# Substitutions in a nanobody designed against an Imm63 family immunity protein

The target is an Imm63 family immunity protein from Acinetobacter, possibly a single domain of it.

Target sequence: MHENKYWYISEERGEVFFEKTTKDFEELLYWIMDNFISSYSFEFELKNRTRGQDSRRLAFSKQIELFGLISDQWKVKKENEIKKVLETAPFRDV

Starting nanobody, numbered sequentially along the chain: QVQLQESGGGLVQAGGSLRLSCAASGNSRSLIYMGWYRQAPGKEREFVAAILTSGSTGYADSVKGRFTISRDNAKNTVYLQMNSLKPEDTAVYYCASYAGAYWGQGTQVTVSS

Here is the predicted structure of the unmutated complex.
């Protein structure tokens, strides 16, 4: 008997790029929304680019803002994810 | 977590062309925003071009009309077609993902007069 799981699959040109599974529907929704919000936030940065600034400053700020419109819990979750990214890849204004 | 490998650099005469490639691996979110930066000797690293998985692009003013960024999402590979090269384009070109969170080792482009 198979365990009930939700699947989130990234597929590009007919090939699976990666997949994630979870038993938690809220976590699946987070991953789906994260894909849209990340894409939107980098589109926003690309159209509003500030010279000499790390692109992630604007894009991460927008991601936090948008998740905050949905859920305080998701906002905090995204903030923690960003903090981890910055620990290994600090901002570099260029 | 993210691996980036540049290729295609070299020596070219002014007015010539080169095509850089960057093969990438990593989670899809880290690869949404990929691009090229360059650093000339004694200068700070500067933005050149970026491309999203959607196909949307952005360019530095100094390269608009001469450089074209493209990507093959199936191969996770990003290309920089550099035309009408000038000596001022001489630099180490770095592939970057996630808007500069991850970098390759760089590839040298030298444009001679």

Nothing here is measured in a laboratory: the structures and the outcomes are all computed predictions.

1. The first variant combines G58F in CDR2 with G100W in CDR3. In the starting design, which serves as the baseline, Gly58 grazes the target's Leu46 and Gly100 its Arg56. Following these substitutions, the complex is predicted to be less stable, and the baseline stands. The variant has no reliable modelled placement, so its contacts are unknown. Aromatic rings may not fit where glycines lie so near the target, or the loops may need glycine's flexibility.

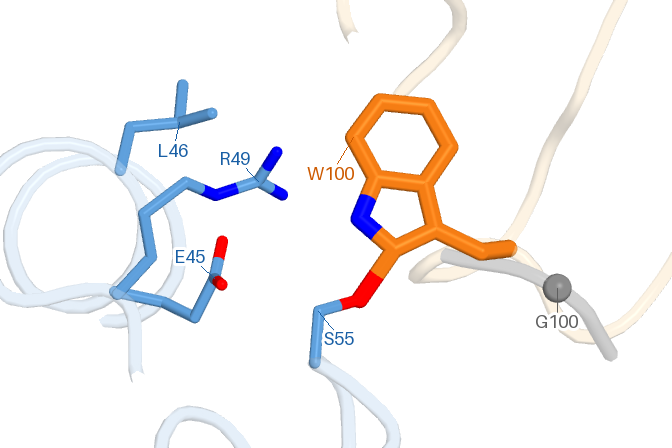
G100W with target Glu45, Leu46, Arg49 and Ser55, showing the old side chain in gray, the new one in orange and target residues in blue. Only one of the repeated predictions is pictured each time, with dashes for its possible hydrogen bonds; the text counts only contacts that most of the models share.

2. This variant carries S28P, T53N and A99T. Binder Ser28 rests against target Phe17 and Phe18, binder Thr53 has no consistent partner, and binder Ala99 sits against target Phe42, Ser55 and Arg56. If tested, the variant should come out behind the baseline, so it is dropped. Its position on the target is uncertain. Branched threonine could crowd the space that alanine fills, although the other substitutions may contribute.

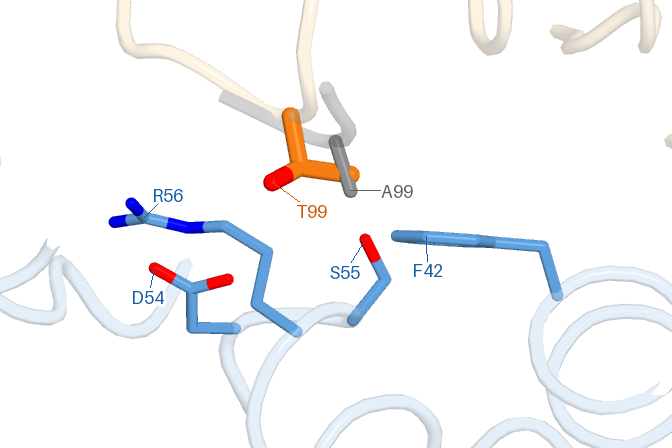
A99T with target Phe42, Asp54, Ser55 and Arg56.

3. G58W and G100E replace the two binder glycines that brush target Leu46 and Arg56. With this pair included, the binder is expected to underperform the baseline, which is retained. No dependable arrangement of the complex emerges. As in variant 1, position 58 gains a ring and position 100 loses its glycine, so crowding or backbone strain is plausible, but neither variant separates the two sites.

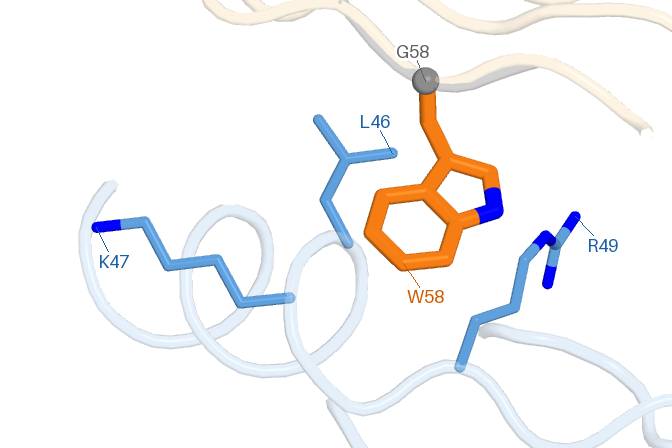
G58W, superposed on the earlier design's pose, with target Leu46, Lys47 and Arg49.

4. R29T in CDR1 accompanies L52S and S56G in CDR2. Binder Arg29 forms a salt bridge with target Asp34 but lies near the target's positively charged Lys20 and Lys78. Binder Leu52 covers target Phe42, Glu43 and Leu46, and binder Ser56 hydrogen-bonds to that glutamate. Calculations indicate that the set disfavors complex formation, and it is discarded. The new contacts cannot be assigned, but shortening both CDR2 side chains probably removes nonpolar packing and a hydrogen bond.

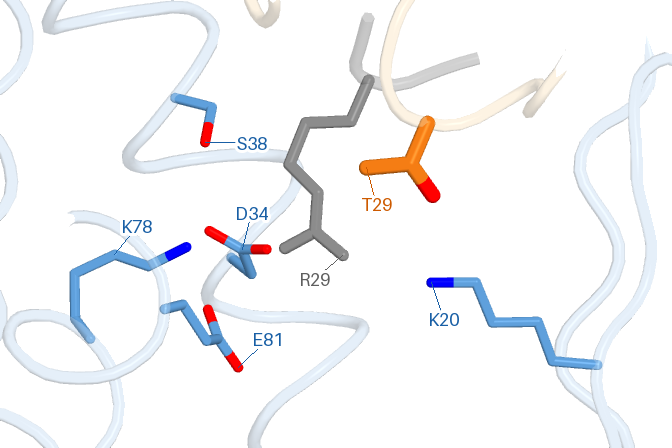
R29T with target Lys20, Asp34, Ser38, Lys78 and Glu81.

5. N27I, R29D and Y98W are made together. Binder Asn27 skims target Phe17, binder Arg29 pairs with target Asp34, and binder Tyr98 lies on target Phe42, Phe60 and Val85. After these substitutions, the predicted affinity is about the same, and the baseline is kept. Trp98 retains the tyrosine's partners and adds packing and a backbone hydrogen bond with target Arg56, while binder Ile32 reaches target Ser38. Asp29, however, faces the like charge of target Asp34, so gains and losses may cancel.

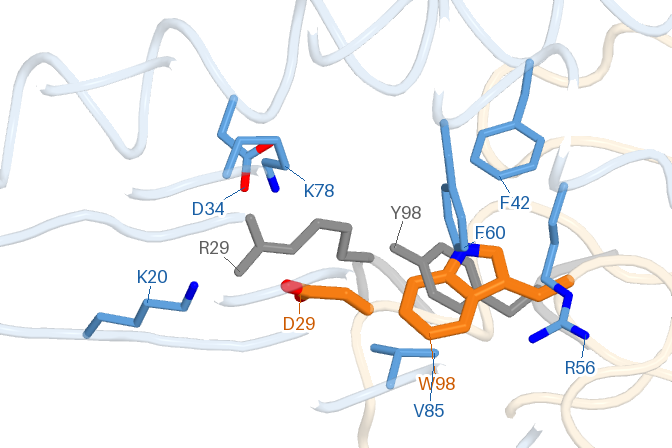
Y98W and R29D with target Lys20, Asp34, Phe42, Arg56, Phe60 and Val85.

6. N27Y is paired with L52S. Binder Asn27 has only marginal contact with target Phe17, whereas binder Leu52 lies across target Phe42, Glu43 and Leu46. Following the two substitutions, the modelled complex is less stable, and neither is kept. The binder cannot be placed with confidence. L52S is shared with variant 4, which suggests, without isolating it, that a small polar residue is a poor match for this largely nonpolar helical surface.

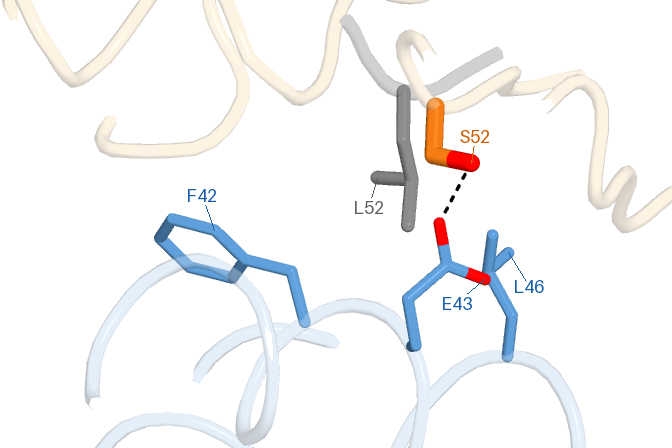
L52S with target Phe42, Glu43 and Leu46.

7. R29T and Y33R both alter CDR1. Binder Arg29 bridges to target Asp34 near two target lysines, and binder Tyr33 leans on the target's Phe42 and Leu46 while hydrogen-bonding to its Glu45 and Ser55. If tested, this variant should come out far ahead, and it becomes the baseline. Arg33 keeps the contacts with Phe42 and Ser55 and forms a salt bridge with Glu45. Thr29 only grazes target Asp34 and Ser38, and binder Ile32 settles against target Ser38 and Ser39. The new charge pair and relief of repulsion from the lysines are both plausible causes.

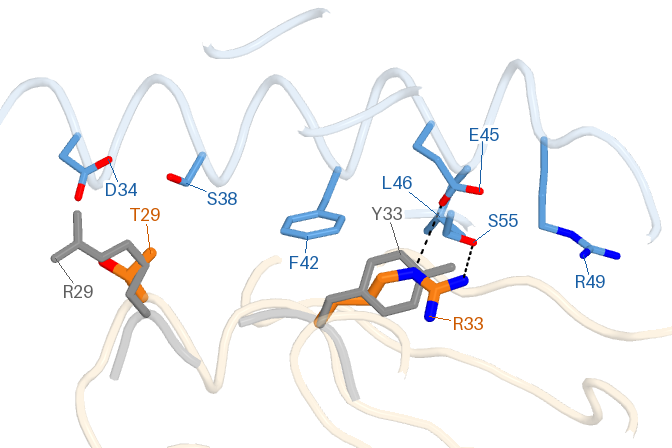
Y33R and R29T with target Asp34, Ser38, Phe42, Glu45 and Ser55.

8. T53N and G58F both fall in CDR2, where Thr53 makes no lasting contact and Gly58 just reaches target Leu46. With these included, the binder is predicted to underperform the baseline by a wide margin, so both are set aside. No trustworthy placement is obtained. This result and those of variants 1 and 3 are consistent with too little room for a ring at position 58, though none changes that site alone.

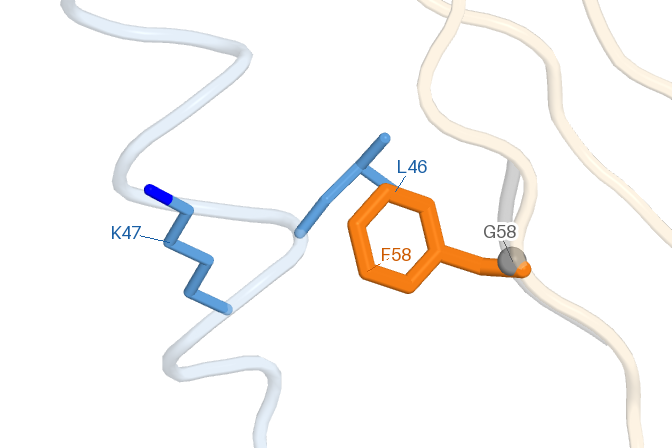
G58F, superposed on the earlier design's pose, with target Leu46 and Lys47.

9. S28P, L52I and Y98M change one residue in each CDR. In the baseline, Ser28 hydrogen-bonds to target Glu19, Leu52 meets target Phe42, Glu43 and Leu46, and Tyr98 meets target Phe42 and Phe60. Calculations indicate that the set favors complex formation, and all three enter the baseline. Pro28 rests on target Ser10 and Phe18, Ile52 keeps Phe42 and Leu46, and Met98 keeps both of the tyrosine's partners. Binder Asn27 gains target Phe18, while binder Thr29 presses against target Asp34 and hydrogen-bonds to target Asn35. A better-seated CDR1 may explain the gain, which cannot be credited to any one substitution.

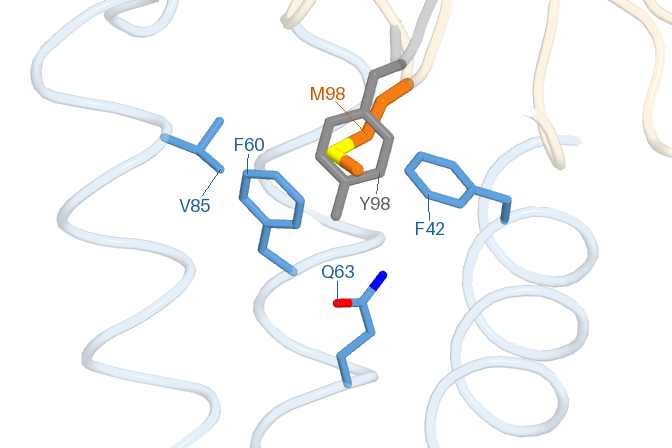
Y98M with target Phe42, Phe60, Gln63 and Val85.

10. This variant carries I52Y, M98N and A101E. Binder Ile52 contacts target Phe42 and Leu46, Met98 contacts target Phe42 and Phe60, and Ala101 lightly meets target Arg56, Val85 and Ala89. After these substitutions, the predicted affinity is much lower, and the baseline stands. Tyr52 keeps its site's partners and adds a hydrogen bond to target Glu45, and Glu101 rests on Val85. However, Asn98 loses Phe60, and binder Ile32 loses target Asn35. Placing an amide and a carboxylate against nonpolar surfaces may cost more than the added bond returns.

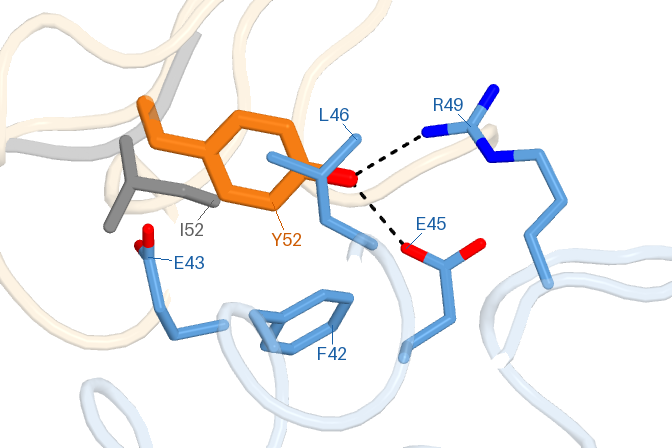
I52Y with target Phe42, Glu43, Glu45, Leu46 and Arg49.

11. I32S, S54K and A99W are combined. Binder Ile32 lies along target Asn35, Ser38 and Ser39, Ser54 hydrogen-bonds to target Glu43, and Ala99 abuts target Arg56. Following these changes, the complex is predicted to be far less stable, and none is kept. Its geometry is too uncertain to give contacts. Serine may leave a gap at position 32, lysine may be too long to replace the hydroxyl's bond, and tryptophan may overfill position 99.

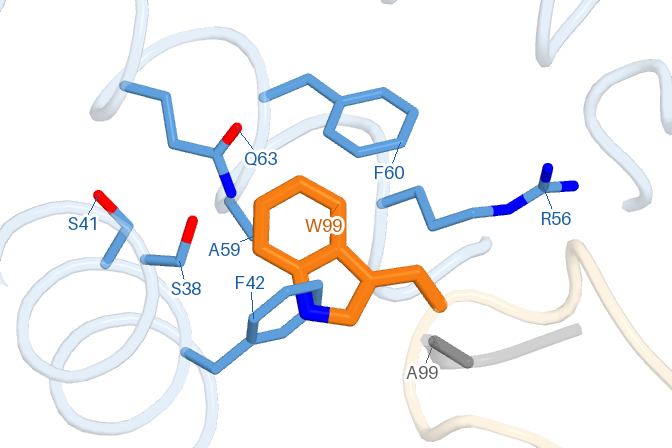
A99W, superposed on the earlier design's pose, with target Ser38, Phe42, Arg56 and Phe60.

12. G26S, T29S and I52V come next. Binder Gly26 brushes target Phe17 and Phe18, Thr29 contacts target Asp34 and hydrogen-bonds to target Asn35, and Ile52 sits on target Phe42 and Leu46. If tested, the variant should come out far behind the baseline, so it is dropped. Val52 keeps both partners, but neither new serine holds a contact. Binder Asn27, Pro28 and Ile32 lose target Phe18, Ser10 and Asn35, respectively, although Pro28 gains target Phe17 and binder Ser56 gains packing with target Glu43. The losses cluster in CDR1, suggesting that threonine's methyl group or glycine's flexibility helps seat this loop.

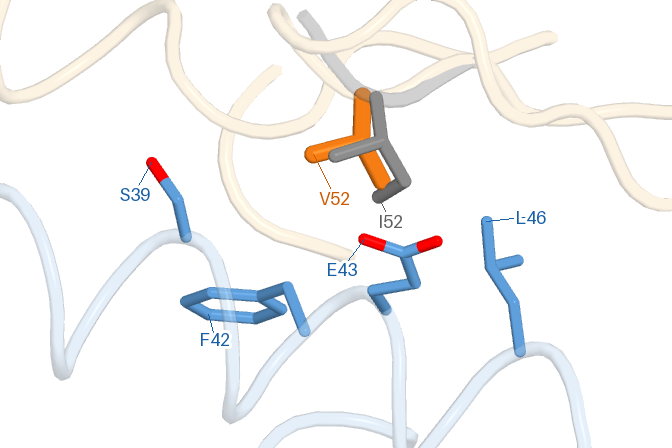
I52V with target Ser39, Phe42, Glu43 and Leu46.

13. P28S, T29R and M98Y restore three starting residues. Binder Pro28 touches target Ser10 and Phe18, Thr29 engages target Asp34 and Asn35, and Met98 meets target Phe42 and Phe60. With these reversions included, the binder is expected to fall well short of the baseline, which is retained. The binder shifts: Ser28 lies on target Phe17 and Phe18, Tyr98 adds target Arg56 and Val85, and Arg29 regains its salt bridge with Asp34, close to target Lys20. Binder Ile32 loses target Asn35 and Ser38. Arginine's bulk and charge may hold CDR1 off the helix, outweighing the added contacts.

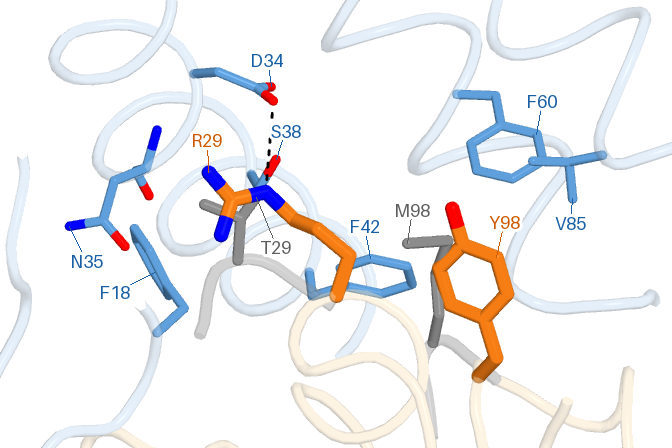
T29R and M98Y with target Asp34, Asn35, Ser38, Phe42, Phe60 and Val85.

14. P28S and I52L restore two starting residues alongside A101R. Binder Pro28 touches target Ser10 and Phe18, Ile52 meets target Phe42 and Leu46, and Ala101 skims target Arg56, Val85 and Ala89. Calculations indicate that the set favors complex formation, and it becomes the baseline. The binder shifts, with Ser28 hydrogen-bonding to target Glu19 through backbone and side chain, Leu52 regaining target Glu43, and Arg101 lying along target Lys84 and Val85. Binder Asn27 moves from target Phe18 to Glu19 and Lys20, and framework Glu44 forms a salt bridge with target Arg92, while binder Arg33 loses its bond to target Ser55 but escapes the like charge of target Arg49. The gain may come from this overall repositioning, with Arg101 offering a long packing surface rather than a charge pair.

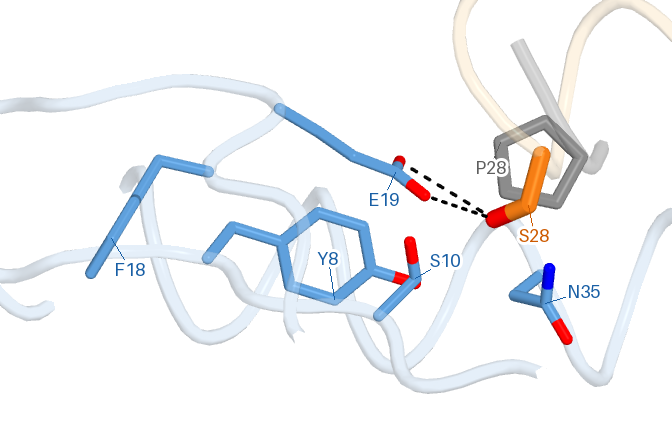
P28S with target Tyr8, Ser10, Phe18, Glu19 and Asn35.

15. S28T, I32W and G100W are made together. Binder Ser28 bonds to target Glu19, Ile32 fits against target Asn35, Ser38 and Ser39, and Gly100 makes a backbone hydrogen bond with target Thr88. After these substitutions, the computed affinity is much lower, and the baseline stands. No credible binding geometry is found. Tryptophan may be too large for either closely apposed site, in keeping with the result for G100W in variant 1.

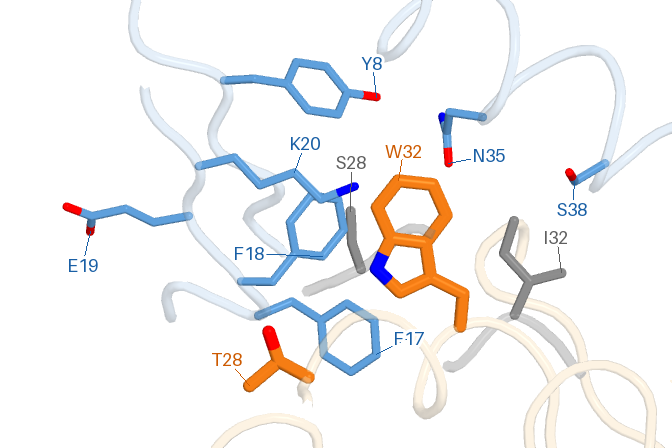
I32W and S28T with target Phe18, Glu19, Lys20, Asn35 and Ser38.

16. This variant carries S28P, S30L and A99V. Binder Ser28 bonds to target Glu19, and binder Ser30 has no regular partner. Binder Ala99 nestles among target Phe42, Arg56 and Phe60, with a backbone hydrogen bond to the arginine. Following these changes, the modelled complex is far less stable, and none is kept. Val99 retains only Phe42, Pro28 trades Glu19 for target Phe17, and Leu30 finds no partner. The binder shifts, and its Arg101 pairs with target Asp54 but approaches the like charge of Arg56. Since proline is tolerated in variant 9, crowding by valine is a reasonable suspect, although proline may suit this baseline less well.

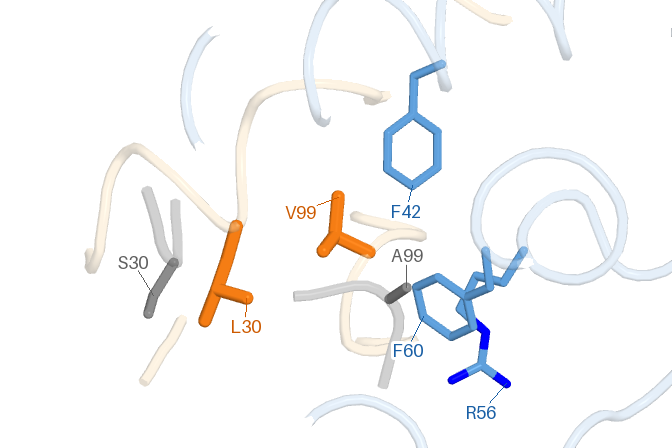
A99V and S30L with target Phe42, Arg56 and Phe60.

17. R33H, S54Y and M98W span the three CDRs. Binder Arg33 lies on target Phe42 and pairs with target Glu45, Ser54 bonds to target Glu43, and Met98 now only grazes target Val85. If tested, the variant should come out far behind the baseline, so it is discarded. Its contacts cannot be reliably modelled. Histidine, shorter and mostly neutral, probably cannot sustain the salt bridge, and tyrosine may overshoot Glu43. Trp98 is a less obvious cause, given the neutral result of variant 5.

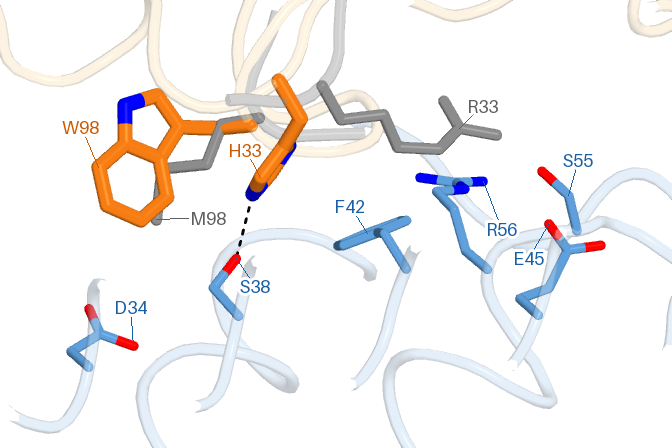
R33H and M98W with target Asp34, Ser38, Phe42, Glu45, Ser55 and Arg56.

18. T29I, R33Y and R101S are combined. Binder Thr29 engages target Asp34 and Asn35, Arg33 engages target Phe42 and Glu45, and Arg101 rests on target Lys84 and Val85. With this set included, the binder is predicted to underperform greatly, and the baseline is retained. The variant settles into no clear position. Isoleucine lacks a hydroxyl for Asn35, tyrosine a charge for Glu45, and serine the reach of arginine, so any of the three could contribute.

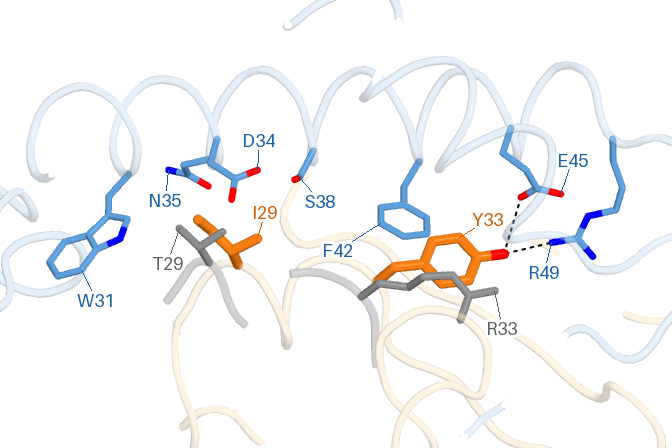
T29I and R33Y with target Trp31, Asp34, Asn35, Phe42 and Glu45.

19. S28R and R33W replace the binder serine that bonds to target Glu19 and the binder arginine that meets target Phe42 and Glu45. Calculations indicate that the pair strongly disfavors complex formation, and the baseline stands. The new contacts are undetermined. As in variants 17 and 18, position 33 loses its positive charge, which points to the salt bridge with Glu45, although Arg28 may also disturb CDR1.

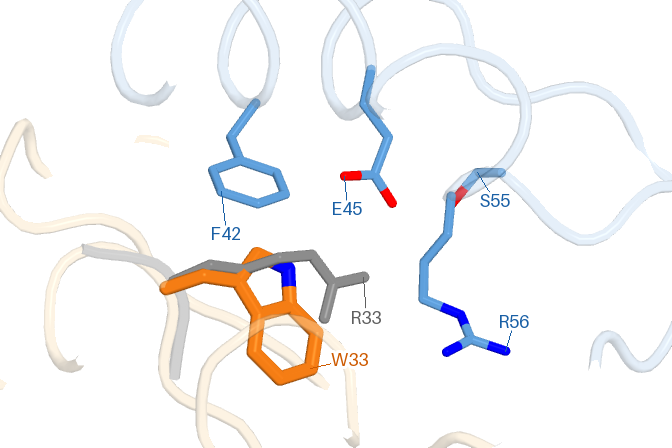
R33W, superposed on the earlier design's pose, with target Phe42, Glu45, Ser55 and Arg56.

The best design overall is variant 14, which is predicted to bind far better than the starting nanobody. Its net substitutions are R29T, Y33R, Y98M and A101R.

Final sequence: QVQLQESGGGLVQAGGSLRLSCAASGNSTSLIRMGWYRQAPGKEREFVAAILTSGSTGYADSVKGRFTISRDNAKNTVYLQMNSLKPEDTAVYYCASMAGRYWGQGTQVTVSS

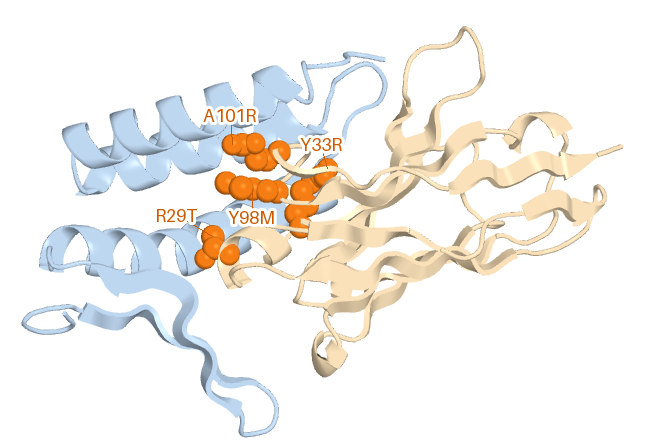
The whole final complex, with the target in pale blue, the binder in pale orange and side chains that differ from the start as orange spheres.

The predictions favor a binder that surrounds target Phe42 and satisfies the polar residues nearby, though each preference is inferred from substitutions made in groups. At the center, they favor arginine at binder position 33 to pair with target Glu45, leucine or isoleucine at 52 to cover target Phe42 and Leu46, and a small alanine at 99 beside target Arg56 and Phe60. In CDR1, they favor threonine at 29 and isoleucine at 32 against the target helix bearing Asn35. Small hydroxyl side chains suit position 28, facing target Glu19, and positions 54 and 56, facing target Glu43.

At the edge, the favored design has methionine at 98, glycine at 100 and a long arginine at 101, near the target's Lys84, Val85 and Thr88. Its framework residues Glu44 and Asp61 supply negative charges for target Arg92 and Arg51. The predictions argue against bulky residues at binder positions 58, 99 and 100, against serine or tryptophan at 32, and against serine at 52. They also disfavor arginine at 29, large side chains at 54 and loss of the positive charge at 33.